# Substitutions in a nanobody designed against a Streptomyces anti-sigma factor antagonist

Target, an anti-sigma factor antagonist from Streptomyces: MKSFTVTVEQQPGLTLITVAGELDLQTLPAVEDATVVVPLGGKVLHVELSGVPFMDSSGLNLLLRLRRRMRQEAGHLVVSGLQEQPAGLLRLTGTYELLTAADSVGVTSPVGRRSPSRV

Starting nanobody, numbered sequentially along the chain: QVQLVESGGGLVQPGGSLRLSCVASGFTLSDYAVNWFRQAPGKEREFVAGVSSSGSLIYYADSVKGRFTVSRDDAKNTVYLQMNSLKPEDTGVYYCKRFDRVTFDTLWGQGTQVTVSS

Here is the predicted structure of the unmutated complex.
């Protein structure tokens, strides 16, 4: 039996969802529930994955659906803390830049990377 | 056909209590998270409380924490908002909203008026 946790924090203009454990079909519903228990429209949804050592295609599919939803609702998705295996899945499927790039104008660094000190 | 209907609003004095109901028809509410919102005259709707489909994840706006309790009775296809220690700033129209956790589709109720006044 493996633990899986999801927490939700609301801040002005930001909802932070922190996930820990393996993200797959069995655990996906807990994350989906967290994305709907609070309003997300017009805000940043930050999904923090530093506690996620493994993610399968269902987890990737969720991230893509959330990105689409946030764009439709005039917000955007931020994904952080990708470990080696989840990052590898994103690269293998060609979705890494889509999910990790700064959404919209004004967030691009000179070398195509976000500055850690920008904010 | 598919709808949410709020009830239980009314006029109450400061410090009083009300219990709102959100009844679903045309679908099974247990598959969905439900949020409560409220709207005061001249203001935008604001989030009040949310409960996940399983009932295991519950969140309250800071302004109502400790005073309001959301719960669900899936056998009655109903979500409740118990409002205690009511204040004049709680006055407004209260709406429930269904979220589909897979499609992200939403459905709003028509609202129920809550007035807290001495």
């Amino acid at each position: 039996m493996k633990s899986f946790t999801v927490t939700v924090e609301q801040q002005p203009g930001l909802t932070l969802i922190t996930v820990a454990g393996e993200l797959d079909l069995q655990t996906l519903p807990a994350v989906e529930d967290a994305t709907v228990v609070v309003p997300l429209g017009g805000k940043v949804l930050h999904v923090e994955l530093s506690g996620v050592p493994f993610m399968d295609s269902s987890g990737l599919n969720l991230l893509l659906r959330l990105r689409r939803r946030m764009r439709q609702e005039a917000g955007h998705l931020v994904v952080s803390g990708l470990q080696e295996q989840p990052a590898g899945l994103l690269r293998l499927t060609g979705t890494y830049e889509l999910l990790t790039a700064a959404d919209s104008v004004g967030v691009t660094s000179p070398v195509g990377r976000r500055s850690p000190s920008r904010v | 056909q598919v709808q949410l209907v709020e009830s239980g609003g009314g006029l109450v004095q400061p410090g009083g209590s009300l219990r709102l109901s959100c009844v679903a028809s045309g679908f099974t509410l247990s598959d969905y998270a439900v949020n409560w919102f409220r709207q005061a005259p001249g203001k935008e709707r604001e989030f009040v409380a949310g409960v996940s489909s399983s009932g295991s994840l519950i969140y309250y706006a800071d302004s109502v924490k400790g005073r309001f309790t959301v719960s669900r009775d899936d056998a009655k296809n109903t979500v409740y908002l118990q409002m205690n220690s009511l204040k004049p700033e709680d006055t407004g129209v209260y709406y429930c909203k269904r979220f589909d956790r897979v499609t992200f589709d939403t459905l709003w109720g028509q609202g129920t008026q809550v007035t807290v006044s001495s």

All structures and binding effects here come from computation, not from experiment.

## Step 1: p.Ala33Trp/p.Tyr59Met

With p.Ala33Trp/p.Tyr59Met, predicted binding is much weaker than for the starting design, which remains the current lead. In the lead, CDR1 Ala33 rests against target Val36, and CDR2 Tyr59 against target Val38. The variant cannot be placed reliably. Tryptophan may be too bulky for the alanine's space, or methionine may replace the ring poorly.

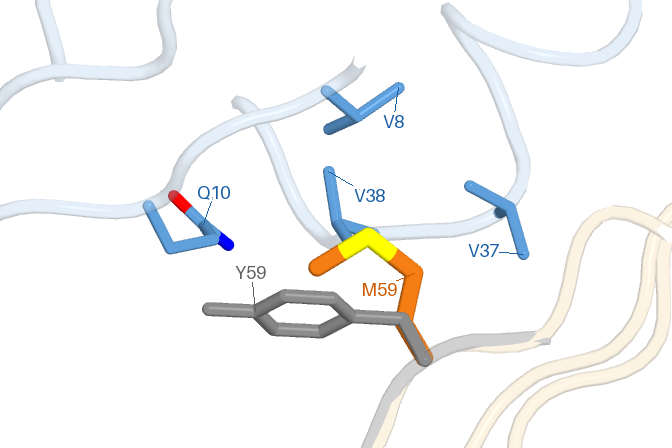
Close-up of p.Tyr59Met overlaid on the lead's pose, with the old side chain gray, the new one orange and target Val8, Gln10, Val37 and Val38 blue. Dashes in these pictures mark polar contacts in a single prediction; the discussion ignores those that don't recur across predictions.

## Step 2: p.Asn35Gln/p.Phe104Val

The pair p.Asn35Gln/p.Phe104Val weakens predicted binding and is dropped. CDR1 Asn35 hydrogen-bonds to the target backbone at Val36 and Val37, while CDR3 Phe104 lies against target Arg65 and Arg69. The new pose is uncertain. Backbone hydrogen bonds demand precise geometry, which the longer glutamine may miss, and valine has less reach than phenylalanine.

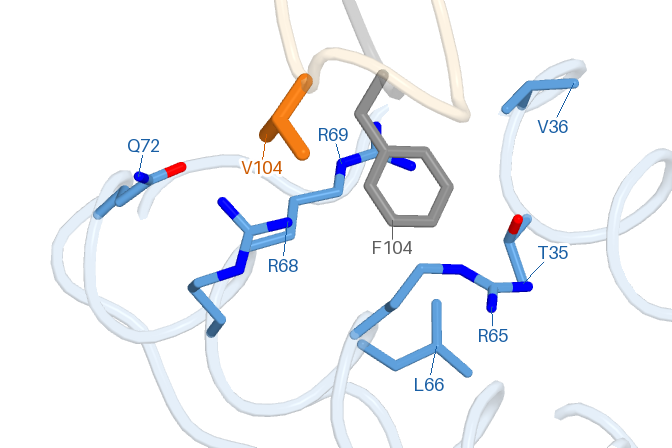
The p.Phe104Val site, with target Val36, Arg65, Leu66 and Arg69.

## Step 3: p.Ser52Lys/p.Val102Ile

For p.Ser52Lys/p.Val102Ile, predicted binding is far weaker, so the lead stands. CDR2 Ser52 sits against target Asp33, and CDR3 Val102 only grazes target Arg65. No dependable pose emerges. Lysine would complement the aspartate's charge, but a long side chain may not fit where serine does.

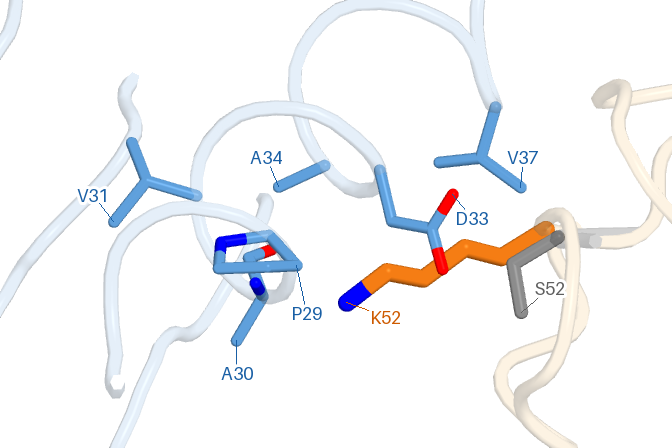
View of p.Ser52Lys laid onto the lead's pose, near target Ala30, Asp33 and Ala34.

## Step 4: p.Gly50Arg/p.Ser53Asp

Introducing p.Gly50Arg/p.Ser53Asp also makes predicted binding much weaker, and neither is kept. In the lead's CDR2, Gly50 just brushes target Val37 and Ser53 hydrogen-bonds to target Asp33. The variant's position is unresolved, but there are plausible liabilities: arginine adds bulk and charge beside a nonpolar residue, and aspartate would face another negative charge.

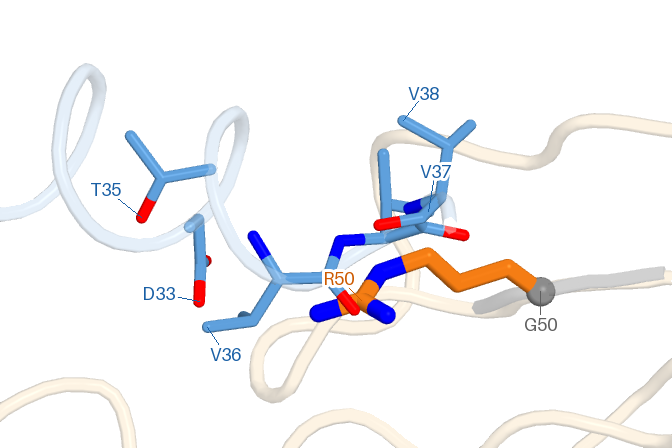
An overlay of p.Gly50Arg on the lead's pose, with target Val36, Val37 and Val38.

## Step 5: p.Ser52Asn/p.Phe99Trp

The variant p.Ser52Asn/p.Phe99Trp has weaker predicted binding and is set aside. The lead meets target Asp33 with Ser52, and target Val36 and Arg69 with CDR3 Phe99. Both replacements are larger and could crowd these helical residues, though without a trustworthy pose this is only an inference.

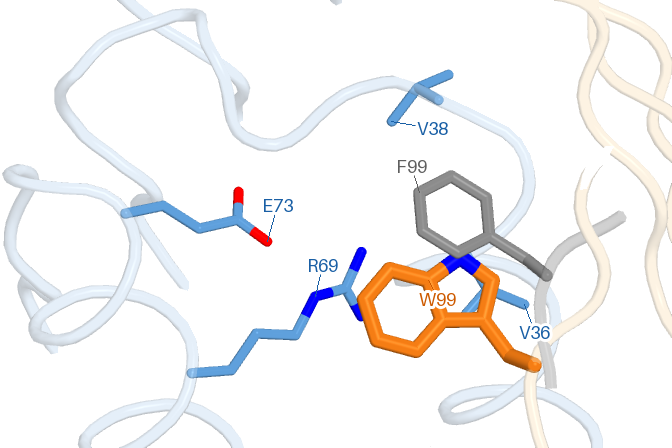
Close-up of p.Phe99Trp with target Val36, Val38, Arg69 and Glu73.

## Step 6: p.Ser52Ile/p.Tyr59Ala

With p.Ser52Ile/p.Tyr59Ala, predicted binding again comes out weaker, and the lead is unchanged. Isoleucine would put a branched hydrocarbon beside target Asp33, while alanine removes the ring that covers target Val38. The variant has no well-defined pose, and either change could be responsible.

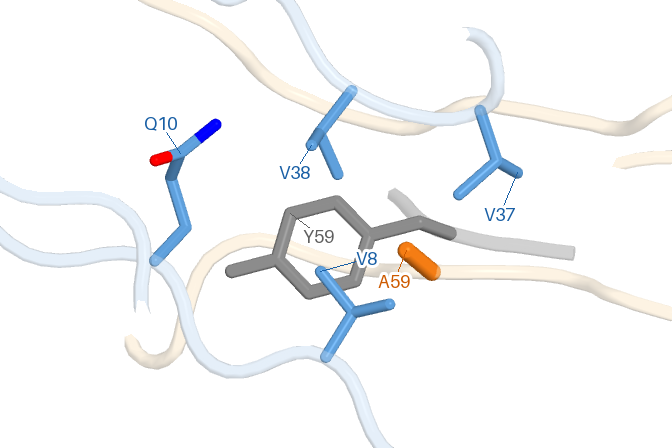
The p.Tyr59Ala site, with target Val8, Gln10, Val37 and Val38.

## Step 7: p.Ser54Asp/p.Phe104Glu

The substitutions p.Ser54Asp/p.Phe104Glu leave predicted binding about the same and are not adopted. Binder Glu104 trades phenylalanine's packing against target Arg65 and Arg69 for a salt bridge to target Arg68. In CDR2, Ser54 makes only slight contact with target Asp33, and Asp54 brings a like charge close to it. A gain and a penalty may cancel, or both may be small.

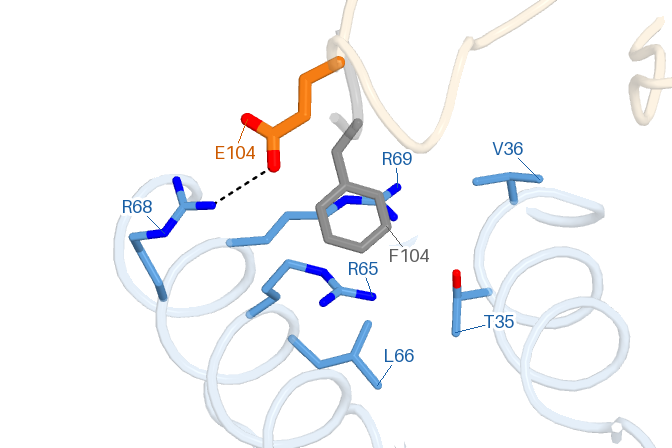
View of p.Phe104Glu among target Arg65, Arg68 and Arg69.

## Step 8: p.Val51Leu/p.Tyr59Leu

Combining p.Val51Leu/p.Tyr59Leu gives much weaker predicted binding, and the pair is discarded. CDR2 Val51 has marginal contact with target Val37, whereas Tyr59 lies against target Val38. No reliable arrangement is found for the variant. Hydrophobicity alone may not replace tyrosine, although Leu51 could also disturb the binder's loop.

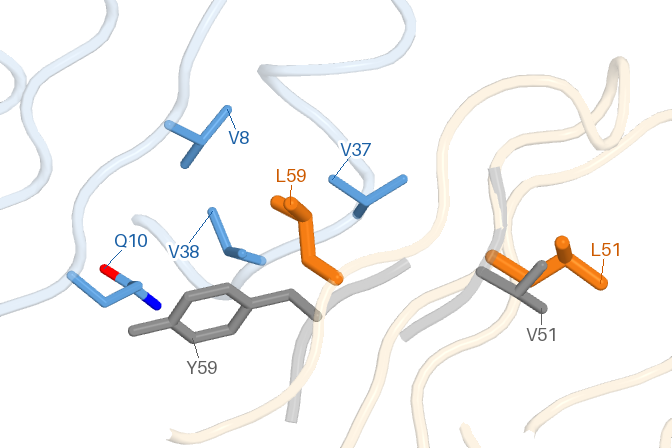
Close-up of p.Val51Leu/p.Tyr59Leu with target Val8, Gln10, Val37 and Val38.

## Step 9: p.Ser52Lys/p.Arg101Asn

Under p.Ser52Lys/p.Arg101Asn, predicted binding is far weaker, leaving the starting design as the current lead. CDR3 Arg101 leans on target Glu32 and forms a salt bridge with it, which a short, neutral asparagine cannot do. The pose is uncertain, and since Lys52, replacing the serine beside target Asp33, also appears in step 3, the loss cannot be assigned to arginine's removal alone.

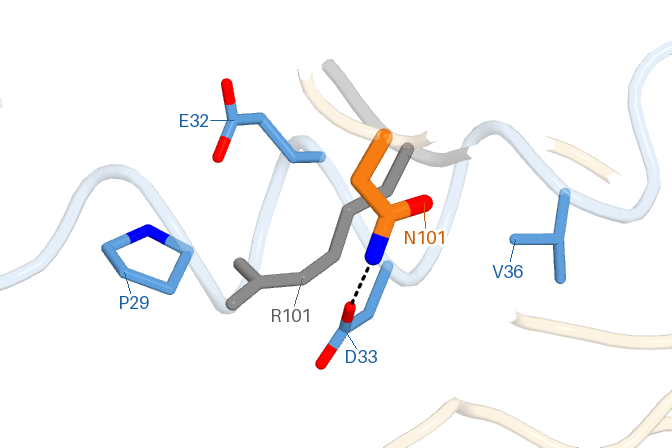
The p.Arg101Asn site, with target Pro29, Glu32, Asp33 and Val36.

## Step 10: p.Tyr59Gly

On its own, p.Tyr59Gly makes predicted binding much weaker and is not retained. Glycine removes the side chain that meets target Val38, and the complex no longer has a dependable pose. This isolates binder Tyr59 as important, probably through its packing, though glycine may also loosen the backbone.

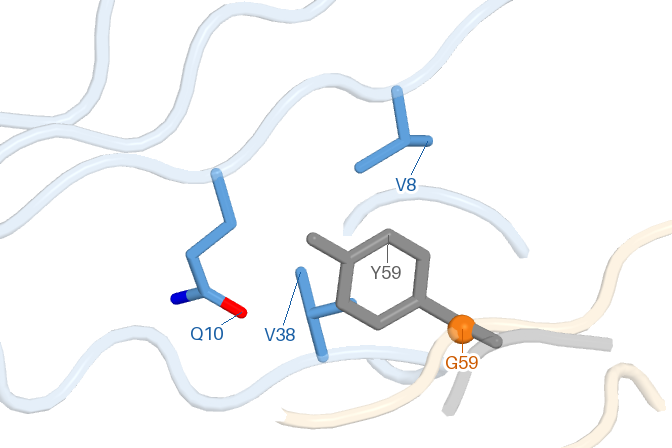
View of p.Tyr59Gly with target Val8, Gln10 and Val38.

## Step 11: p.Phe99Gln

The single substitution p.Phe99Gln strengthens predicted binding and becomes the current lead. Like phenylalanine, binder Gln99 contacts target Val36, but it hydrogen-bonds to target Arg69 where the ring only rested against it. Binder Arg101 also gains contact with target Asp33. The benefit could come from the hydrogen bond or from the better fit of a slimmer side chain.

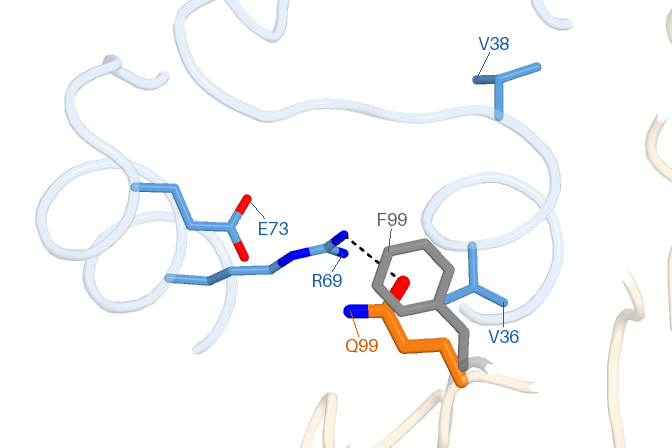
Close-up of p.Phe99Gln with target Val36, Val38, Arg69 and Glu73.

## Step 12: p.Gln99Ile/p.Phe104Leu

With p.Gln99Ile/p.Phe104Leu, predicted binding is stronger still, and both enter the current lead. Binder Ile99 keeps the contact with target Val36 but gives up the hydrogen bond to Arg69. Binder Phe104, which by now touches target Val36, Leu66 and Arg69, becomes a leucine that retains only Arg69. Elsewhere, Tyr59 loses a hydrogen bond to the backbone of target Val8, and Arg101 loses contact with target Val36.

These losses do not explain the gain, and neither substitution can be credited alone. The result does suggest that position 99 needs no hydrogen bond, and that moderate size may matter more.

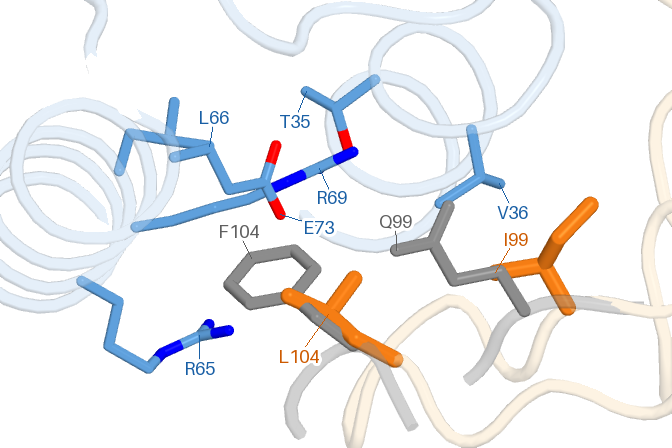
View of p.Gln99Ile/p.Phe104Leu with target Val36, Leu66 and Arg69.

## Step 13: p.Gly50Tyr/p.Arg101His

For p.Gly50Tyr/p.Arg101His, predicted binding is much weaker than for the current lead, which stays. Binder Arg101 lies along target Glu32 and Asp33, with a salt bridge to Glu32, and histidine is shorter and mostly uncharged. Tyrosine adds a large ring where Gly50 skims target Val37. With the variant's placement unresolved, crowding and lost charge are both possible causes.

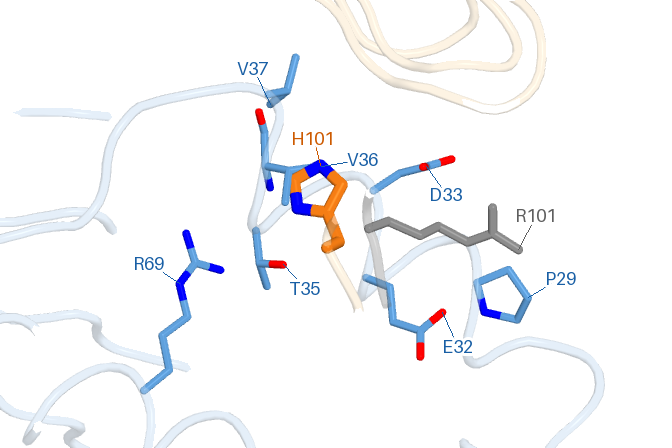
An overlay of p.Arg101His on the lead's pose, with target Pro29, Glu32, Asp33 and Val36.

## Step 14: p.Tyr59Phe/p.Arg101Gln

The changes p.Tyr59Phe/p.Arg101Gln yield far weaker predicted binding and are not carried forward. In the current lead, Tyr59 contacts target Val38 and the strand residues Val8, Glu9 and Gln10, hydrogen-bonding to the Gln10 backbone. Phenylalanine lacks the hydroxyl that probably makes this bond, and Gln101 lacks the charge for the salt bridge to target Glu32. The variant has no reliable pose, so the effects cannot be separated.

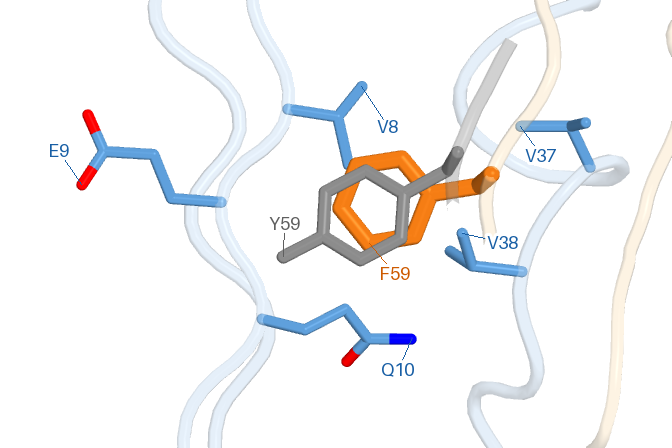
The p.Tyr59Phe site, with target Val8, Glu9, Gln10 and Val38.

## Step 15: p.Val102Asn

Alone, p.Val102Asn weakens predicted binding, so valine stays. Binder Val102 lightly touches target Glu32 and Arg65, and asparagine keeps only the faint contact with Glu32. Binder Arg101 even gains a salt bridge to target Asp33. The contacts offer little explanation, and valine may instead help to shape CDR3.

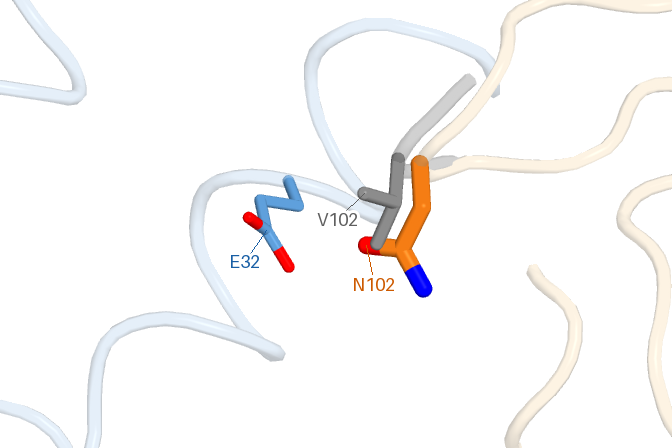
Close-up of p.Val102Asn with target Glu32.

## Step 16: p.Ser53Lys/p.Ser54Gly

With p.Ser53Lys/p.Ser54Gly, predicted binding is stronger, and the variant becomes the current lead. Binder Lys53 only grazes target Asp33, giving up serine's hydrogen bond, while Gly54 has no lasting target contact in place of serine's slight one. Elsewhere in the binder, Tyr59 gains contact with target Val37. Arg101 reaches target Val36 and exchanges its packing against Asp33 for a salt bridge. Asn35 loses its hydrogen bond to the target Val37 backbone.

Added positive charge near the acidic helix may help, as may a more flexible CDR2, but neither substitution is tested alone. The new salt bridge is unlikely to be the whole reason, since it also forms in step 15.

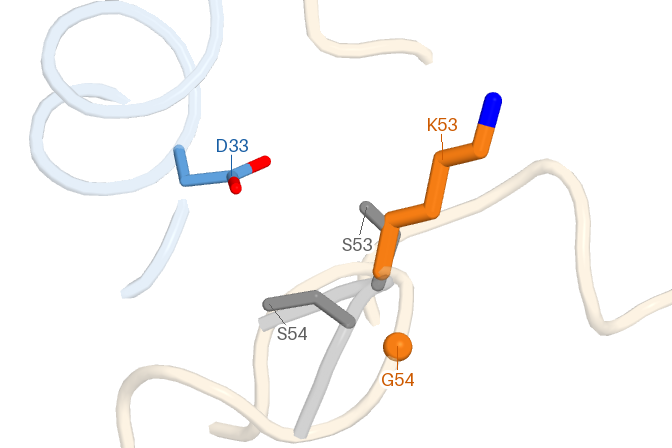
View of p.Ser53Lys/p.Ser54Gly with target Asp33.

## The final design

The best design overall carries p.Ser53Lys/p.Ser54Gly/p.Phe99Ile/p.Phe104Leu. Its predicted binding is much stronger than that of the starting nanobody, and its interface is modelled with confidence.

Final sequence: QVQLVESGGGLVQPGGSLRLSCVASGFTLSDYAVNWFRQAPGKEREFVAGVSKGGSLIYYADSVKGRFTVSRDDAKNTVYLQMNSLKPEDTGVYYCKRIDRVTLDTLWGQGTQVTVSS

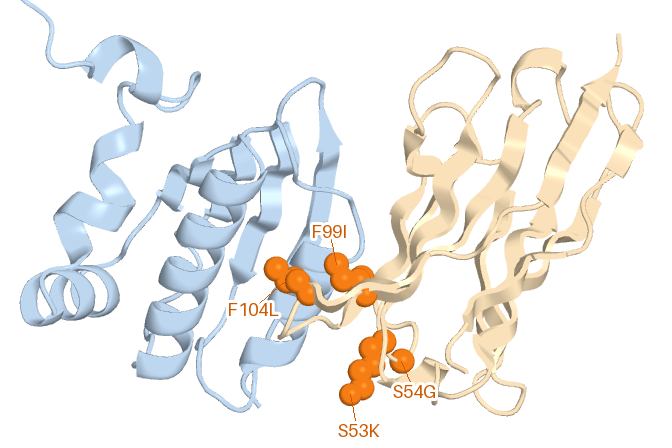
The whole final complex, with the target pale blue, the binder pale orange and side chains that differ from the start as orange spheres.

## What this target wants from a binder

The predictions favor nonpolar cover for the target's Val36 to Pro39 stretch. Binder Ala33 and Ile99 meet Val36, framework Phe47 meets Val38 and Pro39, and framework Phe37 also meets Pro39. Binder Asn35 adds a hydrogen bond to the Val36 backbone. Tyrosine is favored at binder position 59, where it spans target Val37, Val38 and the Val8 to Gln10 strand. Every variant replacing it has weaker predicted binding, though only glycine is tested alone.

Opposite the acidic helix, the predictions favor positive charge. Binder Arg101 bridges to target Glu32 and Asp33, with Lys53 and Gly54 nearby and Ser52 and Leu57 against Asp33. In CDR3, they favor medium-sized aliphatic side chains at 99 and 104, the latter resting on target Arg69, and valine over asparagine at 102.

The changes to avoid are removing Tyr59 or Arg101, lengthening Asn35, enlarging the small binder residues at 33, 50 and 52, and placing negative charge beside target Asp33. Most of these warnings come from paired substitutions, so they are tendencies in the predictions and not separately established effects.